Researcher: An asparagine sits on a strand amid exposed phenylalanines at this site on the target, a DUF3168 domain-containing protein from Weeksellaceae.

The target's sequence is: MRNSVIEAKQWIYNELKNGGVGSIITGDLYKDFRPAGSTKEDVVVNAITINSTFFQTGAFNVNCYVPYLKVKINAIDQNVPNEIRLKAVSDKVKPILERKFTDKYNVDIEFEQTIMDGNDCYINFRLKLNAFNNN

The starting minibinder, 93 residues long, is: MKHKSKKFKKDVKKYMKMARKIIKKVEQGDMKKVKKLVKKLMKKISKNPEASKVTKTFIDLIYLNVEYSKSKDLKKEIIFNMEHLLFLLKKEL

Predicted complex (target, then binder):
């Protein structure tokens, strides 16, 4: 029996929850969407793909949202990344997901990048997941 | 709770040494030796009645990946999965 993308997304969510991510962020941990208009630090898991090979392999995102700092540059307010908080959330998240081994799957981080998307600033962790197909 | 025998614990340590040797051969690029060693390790673990189903399943999947995968990242995948096997074997001790 093959694992669904919904199940694998839940595994990643559970790893983050059990790893204590909620204890250091101002918002919460979510699957797919955070509350519209959130001004909090939120961590969001979403799925990209899962395939049907010998190892069931999937791609997932974990996005760590941190509100911008407002800084005056030449008397104009600018949105800049809050690198202190981005690093703090990343330092909590990365060890949970990096080289994670379990009895049913493994997870690793393929890359990370900081994304500035309009009013949102977040670190994206791109994950690779392998699942054991034999139930 | 079932206790694992002294012989089994010695066998697991031998399997772990084989897994580390496989990693070294991948790093050296000796993929012919890698294929032979993975097959040998898979057979040894599969024949051991005290080895867990999870460990047996995982080594079988690694063997199939080594034999049939066309991934450009196969060497990295073998190393990562051998490290995962080491994790599972440590749990058997």

Modeller: Every structure here is computed, and each verdict on binding is a prediction from a modelled interface, not a measurement. The binder's third helix lies against target Phe54, Phe55 and Phe132, while its fourth covers that asparagine, Asn106, and nearby Phe101. Each variant mutates the template, meaning the best binder so far, and is compared with it.

Researcher: How do phenylalanine 58 to tryptophan and leucine 88 to lysine affect recognition of the target?

Modeller: Predicted recognition suffers. Position 58 leaves target Phe55 and Phe132 for Asn106 and Asn130, and binder His84 also loses Phe132. Lys88 gains a salt bridge to target Asp103, but that may not make up for the disturbed packing.

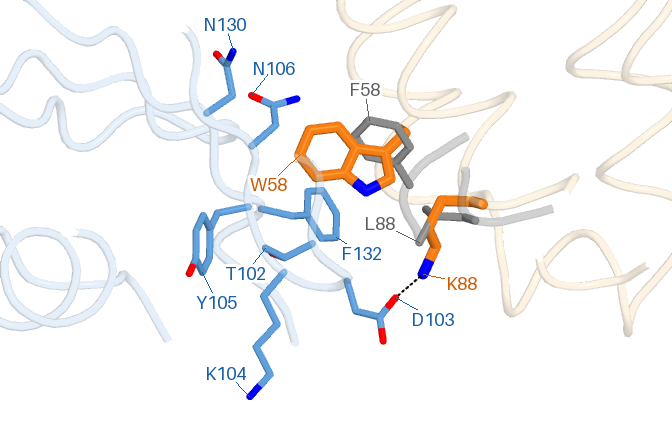
Phenylalanine 58 to tryptophan and leucine 88 to lysine, old side chains gray and new orange, with target Asp103, Asn106 and Phe132 in blue. Here and below, any dashes link polar atoms that lie close in one sampled model; the text follows the consensus of the predictions, so the two can differ.

Researcher: Do glutamate 77 to aspartate and histidine 84 to leucine weaken the interaction?

Modeller: Yes, severely in the prediction, which gives no reliable pose. In the template, Glu77 pairs with target Lys128, and His84 hydrogen-bonds to target Asn106 and the Thr102 backbone. Leucine's side chain cannot form those bonds, which may contribute.

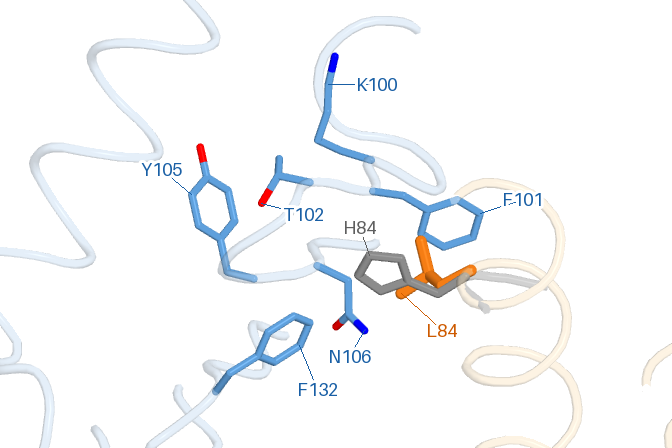
Histidine 84 to leucine, overlaid on the template's pose, near target Thr102 and Asn106.

Researcher: Would dropping phenylalanine 80 to glutamine with leucine 88 to asparagine mean missing a better binder?

Modeller: No, drop it; predicted binding falls sharply, and the binder's placement becomes uncertain. The template's Leu88 only grazes the target, whereas Phe80 rests on target Arg99, Phe101, Asn106 and Asp108, so losing that ring is the likelier cause.

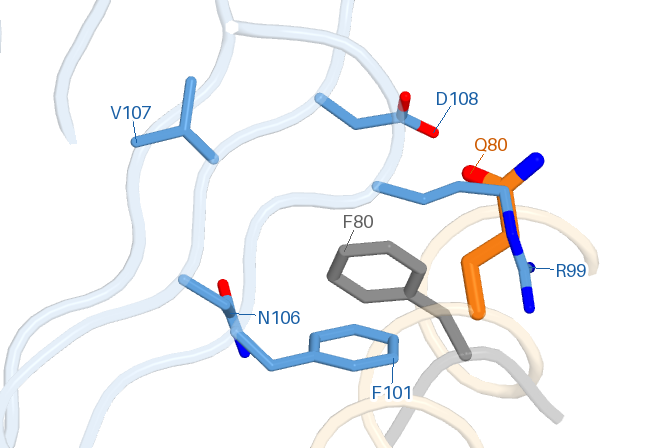
Phenylalanine 80 to glutamine, overlaid on the template's pose, near target Arg99 and Phe101.

Researcher: Against the template, does phenylalanine 80 to tyrosine with histidine 84 to phenylalanine improve binding?

Modeller: No, predicted binding declines steeply, with no dependable pose. Both positions stay aromatic, so rings alone seem insufficient beside target Asn106. Phenylalanine lacks histidine's hydrogen-bonding nitrogens, though the tyrosine may share the blame.

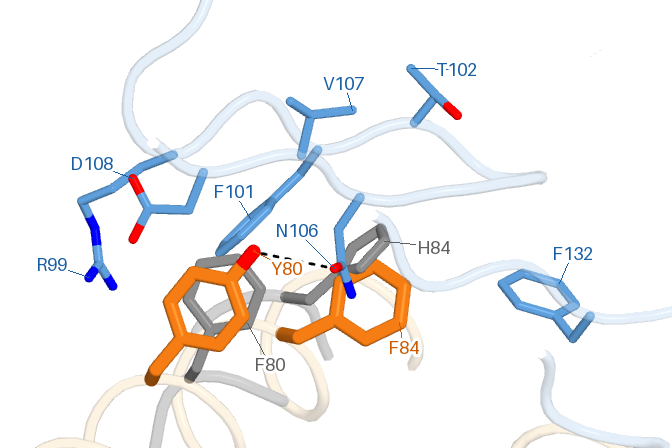
Phenylalanine 80 to tyrosine and histidine 84 to phenylalanine, with target Phe101 and Asn106.

Researcher: What do histidine 84 to asparagine and phenylalanine 87 to tryptophan do to recognition?

Modeller: Modelled recognition looks essentially the same, so the template stays. Binder Asn84 keeps target Phe101 and a hydrogen bond to Asn106, but loses Thr102 and Phe132. Trp87 extends its position's packing to target Asp103, possibly compensating.

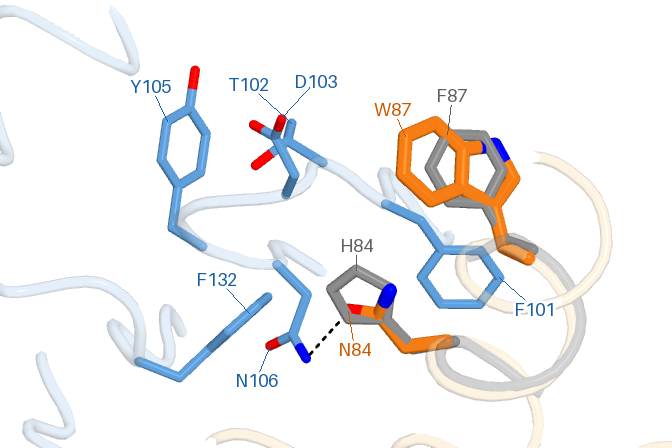
Histidine 84 to asparagine and phenylalanine 87 to tryptophan, with target Phe101, Asp103 and Asn106.

Researcher: Do glutamate 83 to leucine and histidine 84 to threonine weaken the interaction?

Modeller: Yes, it is predicted to be far weaker, and no trustworthy pose emerges. Leucine cannot keep the salt bridge to target Arg99, and threonine, although polar, may be too short to reach histidine's partners.

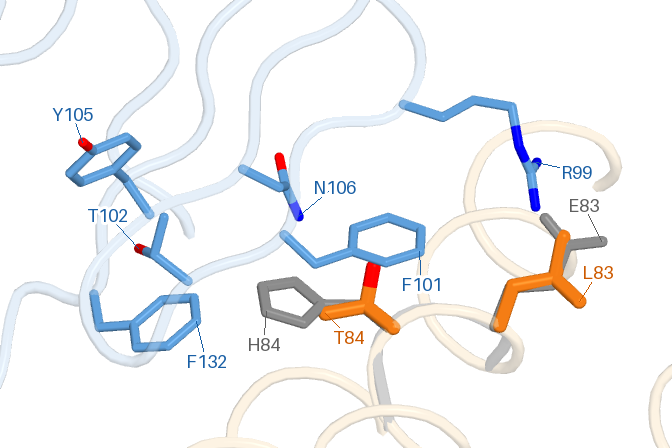
Glutamate 83 to leucine and histidine 84 to threonine, overlaid on the template's pose, near target Arg99 and Asn106.

Researcher: Would I miss a better binder by dropping isoleucine 62 to lysine with leucine 64 to tyrosine?

Modeller: No, expected binding declines. Lys62 meets target Phe55 more fully than isoleucine does, but binder Phe58 and Asn81 lose that ring, and Asn81 loses its hydrogen bond to target Asn106. Tyr64 only brushes target Phe54, where leucine packs.

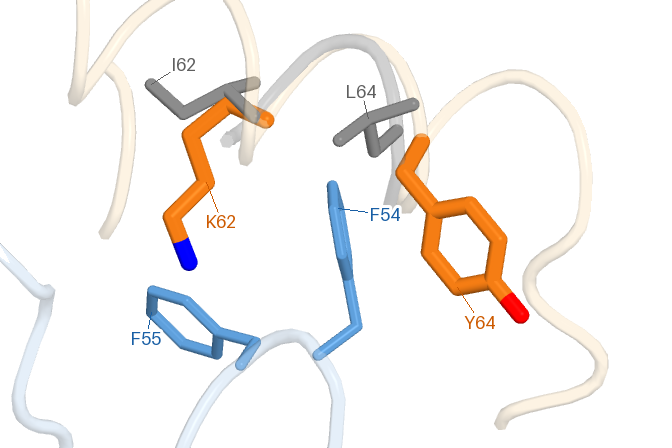
Isoleucine 62 to lysine and leucine 64 to tyrosine, with target Phe54 and Phe55.

Researcher: Does phenylalanine 58 to isoleucine with phenylalanine 80 to tryptophan bind better than the template?

Modeller: No, predicted binding is on a par, and neither mutation is kept. Ile58 still contacts target Phe55 and Phe132. Trp80 retains the old ring's partners, adding target Val107 and a hydrogen bond to Asn106, without a net benefit for the pair.

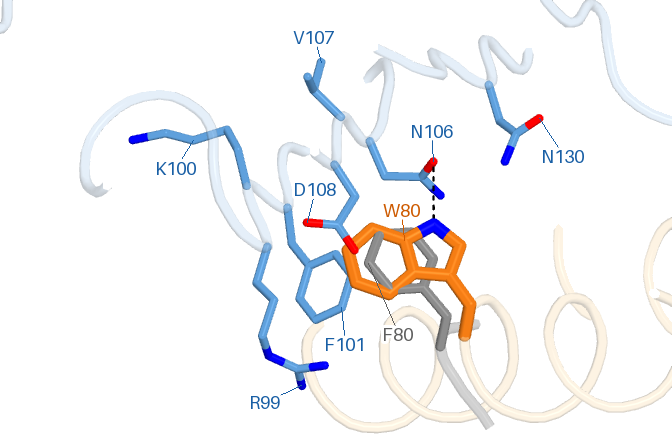
Phenylalanine 80 to tryptophan, with target Phe101, Asn106 and Val107.

Researcher: How does recognition respond to asparagine 65 to methionine and glutamate 67 to arginine?

Modeller: Predicted recognition improves, and this becomes the template. Position 65 shifts from target Phe55 to Phe54, which binder Ser69 now also touches while Leu64 withdraws. Flexible, nonpolar methionine plausibly suits these rings better than an amide. Position 67 has no lasting target contact either way, but its charge reversal could still matter.

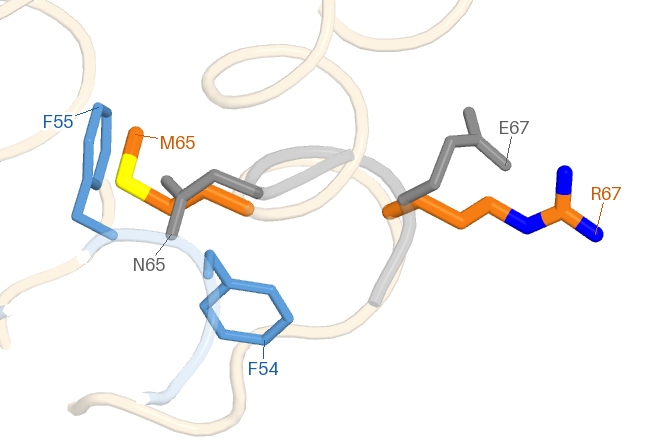
Asparagine 65 to methionine and glutamate 67 to arginine, with target Phe54 and Phe55.

Researcher: Do leucine 64 to isoleucine and phenylalanine 87 to arginine weaken the interaction?

Modeller: Yes, the computed interaction weakens greatly. Arg87 keeps target Phe101 but loses Thr102, suggesting that a charged chain covers this loop less well than a ring. Position 64 remains marginal, yet binder Met65, Tyr68 and Ser69 all lose target Phe54.

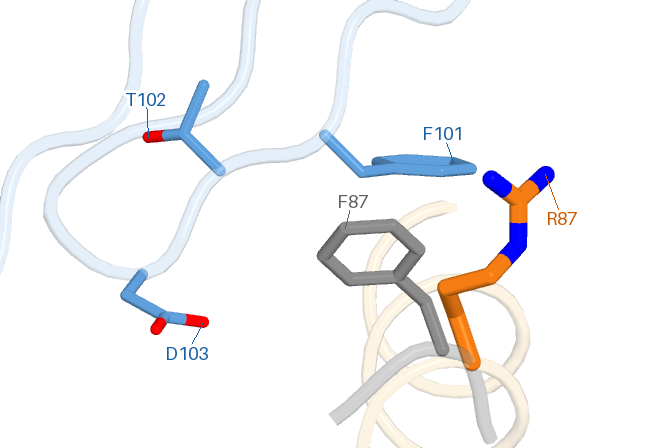
Phenylalanine 87 to arginine, with target Phe101 and Thr102.

Researcher: If I set aside phenylalanine 58 to alanine with glutamate 77 to aspartate, do I miss a better binder?

Modeller: No, predicted binding is far poorer. Ala58 loses target Phe55 and scarcely reaches Phe132, probably leaving a hydrophobic gap. Asp77 preserves the salt bridge to target Lys128, though that doesn't prove it harmless.

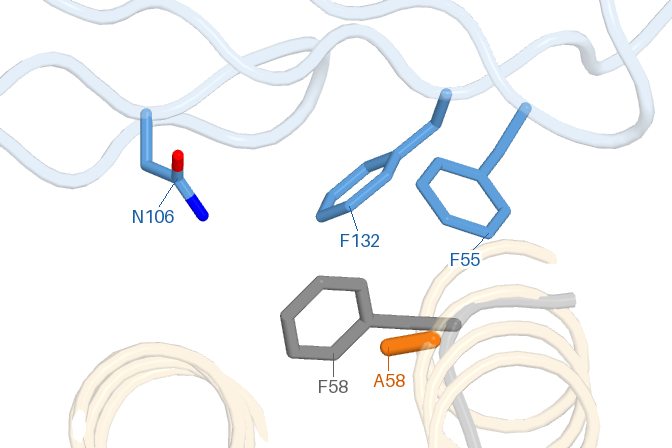
Phenylalanine 58 to alanine, with target Phe55 and Phe132.

Researcher: Compared with the template, is binding improved by glutamate 83 to aspartate and phenylalanine 87 to tryptophan?

Modeller: Yes, predicted binding improves, and both are carried forward. Asp83 still pairs with target Arg99 and touches Phe101, while Trp87 still lies on target Phe101 and Thr102. A broader ring might cover the loop better, but the unchanged contacts don't explain the gain.

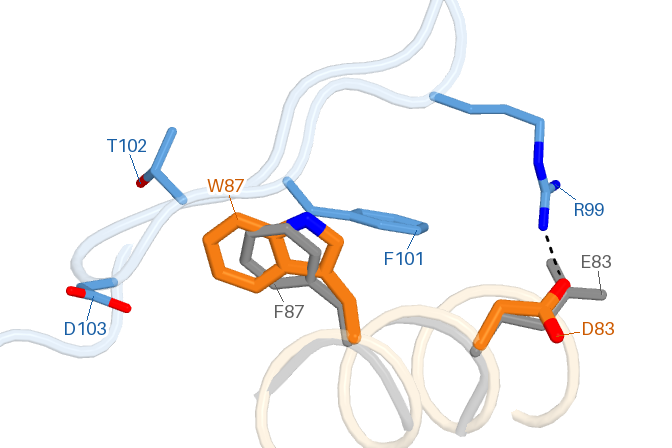
Glutamate 83 to aspartate and phenylalanine 87 to tryptophan, with target Arg99, Phe101 and Thr102.

Researcher: What is the effect on recognition of phenylalanine 58 to aspartate and leucine 88 to glutamine?

Modeller: Modelled recognition suffers badly. Asp58 gives up target Phe55 and nearly all contact with Phe132, and a carboxylate is probably costly to bury beside those rings. Gln88, like the leucine, only skims the target.

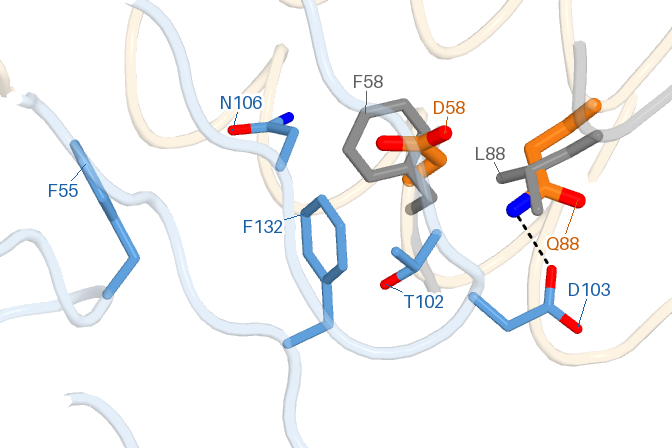
Phenylalanine 58 to aspartate and leucine 88 to glutamine, with target Phe55, Asp103 and Phe132.

Researcher: Is the interaction weakened by glutamate 77 to tyrosine and phenylalanine 80 to tyrosine?

Modeller: Yes, the predicted loss is large. Tyr77 leans on target Lys128 without the salt bridge, and the binder's Met65, Tyr68 and Ser69 come off target Phe54. Tyr80 keeps its packing and adds a hydrogen bond to the target's Val107 backbone, apparently not enough to compensate.

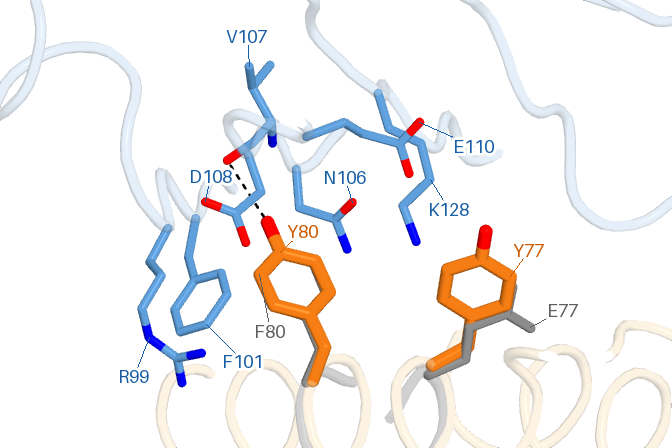
Glutamate 77 to tyrosine and phenylalanine 80 to tyrosine, with target Val107 and Lys128.

Researcher: Would leaving out isoleucine 62 to tryptophan with leucine 88 to tyrosine cost me a better binder?

Modeller: No, computed binding declines. Both positions engage more than before: Trp62 rests against target Phe55, and Tyr88 hydrogen-bonds to the target backbone at Thr102 and Asp103. Binder Asn81 loses target Phe55, as it does with Lys62, so crowding there is one possibility.

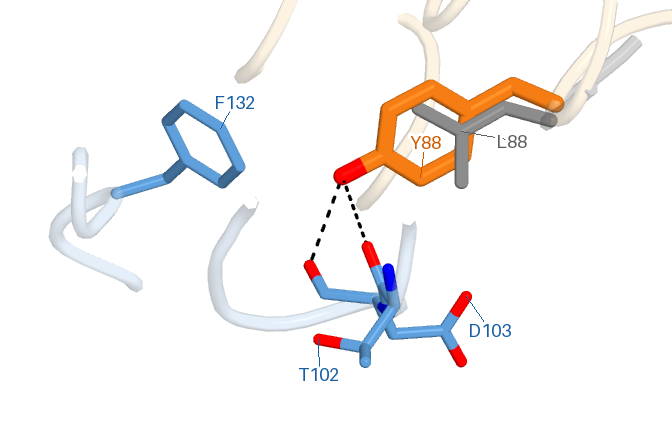
Leucine 88 to tyrosine, with target Thr102 and Asp103.

Researcher: Does threonine 55 to valine with leucine 61 to phenylalanine improve on the template's binding?

Modeller: Yes, predicted binding improves, making this the template. Phe61 keeps target Phe55 and Phe132 and also reaches Asn130. Binder Met65 and Ser69 switch from target Phe54 to Phe55, which binder Phe58 releases, and binder Thr57 gains target Phe132. The larger ring plausibly fills this aromatic patch better, although Val55, which like the threonine makes no stable target contact, could help indirectly.

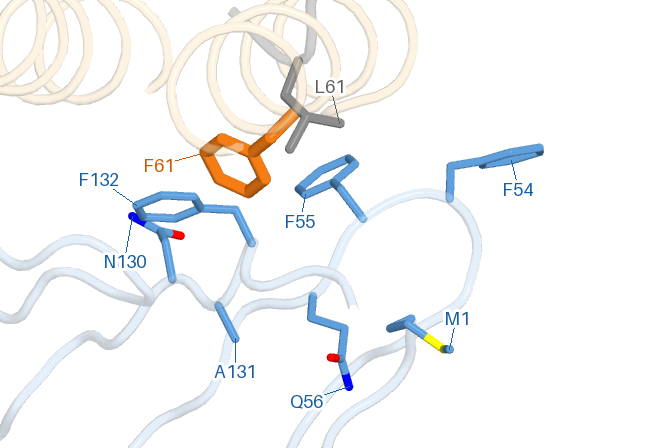
Leucine 61 to phenylalanine, with target Phe55, Asn130 and Phe132.

Researcher: How do threonine 57 to glycine and phenylalanine 58 to leucine affect recognition?

Modeller: Predicted recognition is essentially unchanged, so neither is adopted. Gly57 trades packing against target Phe132 and Asn134 for backbone hydrogen bonds with Asn133 and Asn134. Leu58 still covers target Phe132, and its backbone also bonds to Asn134.

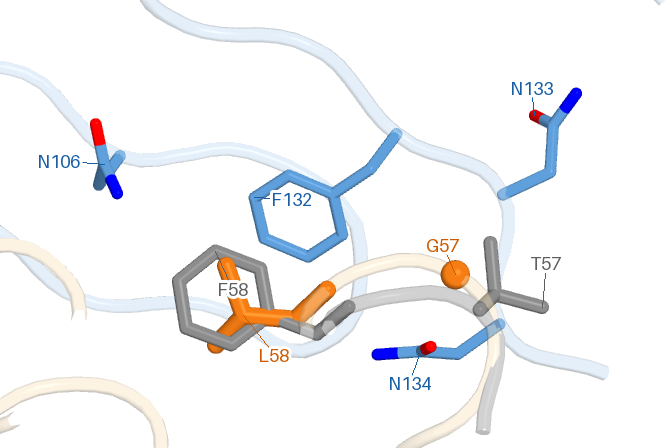
Threonine 57 to glycine and phenylalanine 58 to leucine, with target Phe132, Asn133 and Asn134.

Researcher: Does phenylalanine 58 to leucine with glutamate 77 to aspartate weaken the interaction?

Modeller: Yes, the modelled interaction weakens. Leu58 again holds target Phe132. Asp77 keeps the salt bridge to target Lys128 but stops packing against it, and binder Asp73 comes near the like-charged target Glu110. Since the preceding variant tolerates Leu58, the shorter acid is the likelier cause.

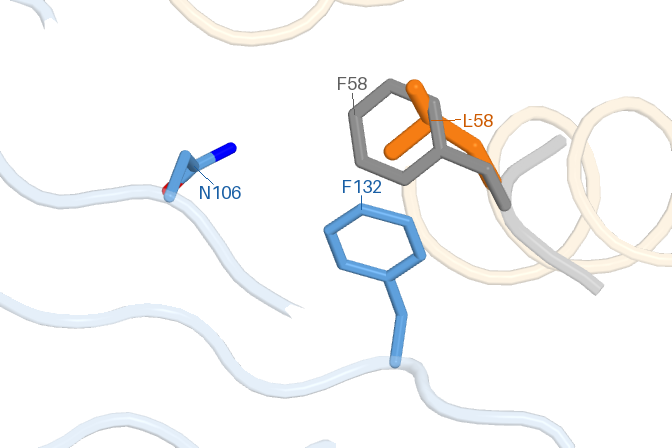
Phenylalanine 58 to leucine, with target Asn106 and Phe132.

Researcher: Would dropping valine 54 to serine with phenylalanine 58 to leucine mean missing a better binder?

Modeller: No, it is predicted to bind about the same, and the template stands. Ser54 stays against target Asp103 and adds a hydrogen bond to its backbone, perhaps merely replacing one to water. Leu58 retains target Phe132.

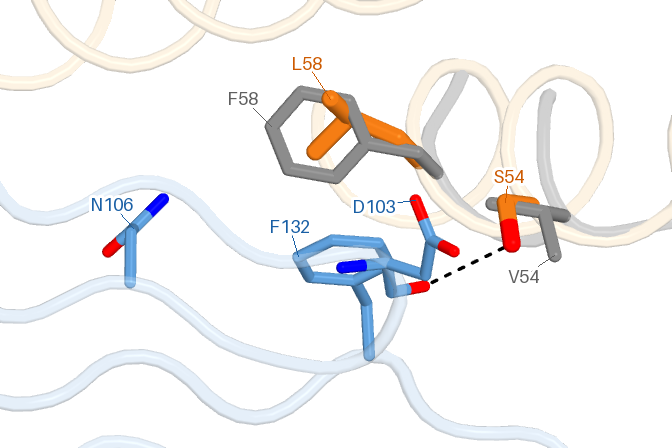
Valine 54 to serine and phenylalanine 58 to leucine, with target Asp103 and Phe132.

Researcher: Which design is best overall?

Modeller: It combines threonine 55 to valine, leucine 61 to phenylalanine, asparagine 65 to methionine, glutamate 67 to arginine, glutamate 83 to aspartate and phenylalanine 87 to tryptophan. Its interface is confidently modelled, and it is predicted to bind far better than the start.

Its sequence is: MKHKSKKFKKDVKKYMKMARKIIKKVEQGDMKKVKKLVKKLMKKISKNPEASKVVKTFIDFIYLMVRYSKSKDLKKEIIFNMDHLLWLLKKEL

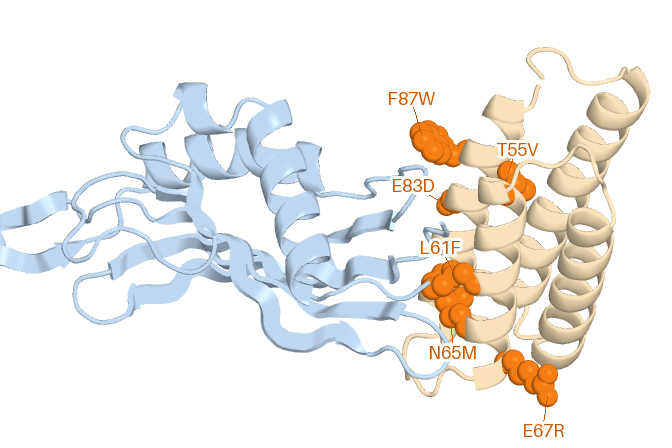
The whole final complex, target pale blue and binder pale orange, with side chains that differ from the start as orange spheres.

Researcher: What does this target want from a binder?

Modeller: The predictions favor a nonpolar third helix over target Phe54, Phe55 and Phe132, with phenylalanine at 61, methionine at 65 and the original Tyr68. Binder position 58 appears to need a medium-to-large hydrophobic side chain: phenylalanine, leucine or isoleucine.

On the fourth helix, they favor phenylalanine or tryptophan at 80 and tryptophan at 87, around target Phe101. Between them, position 84 seems to need a hydrogen bond to target Asn106, which histidine or asparagine supplies. Complementary charges border this core: binder Glu77 with target Lys128, binder Asp83 with target Arg99, and binder Lys91 with target Asp103.

They disfavor alanine, aspartate or tryptophan at binder position 58, lysine or tryptophan at 62, shortening or removing the acid at 77, glutamine or tyrosine at 80, leucine, phenylalanine or threonine at 84, and arginine at 87. Because the mutations come in pairs, these individual preferences remain inferences. Overall, the predictions favor well-fitted nonpolar packing around the existing polar contacts over extra hydrogen bonds.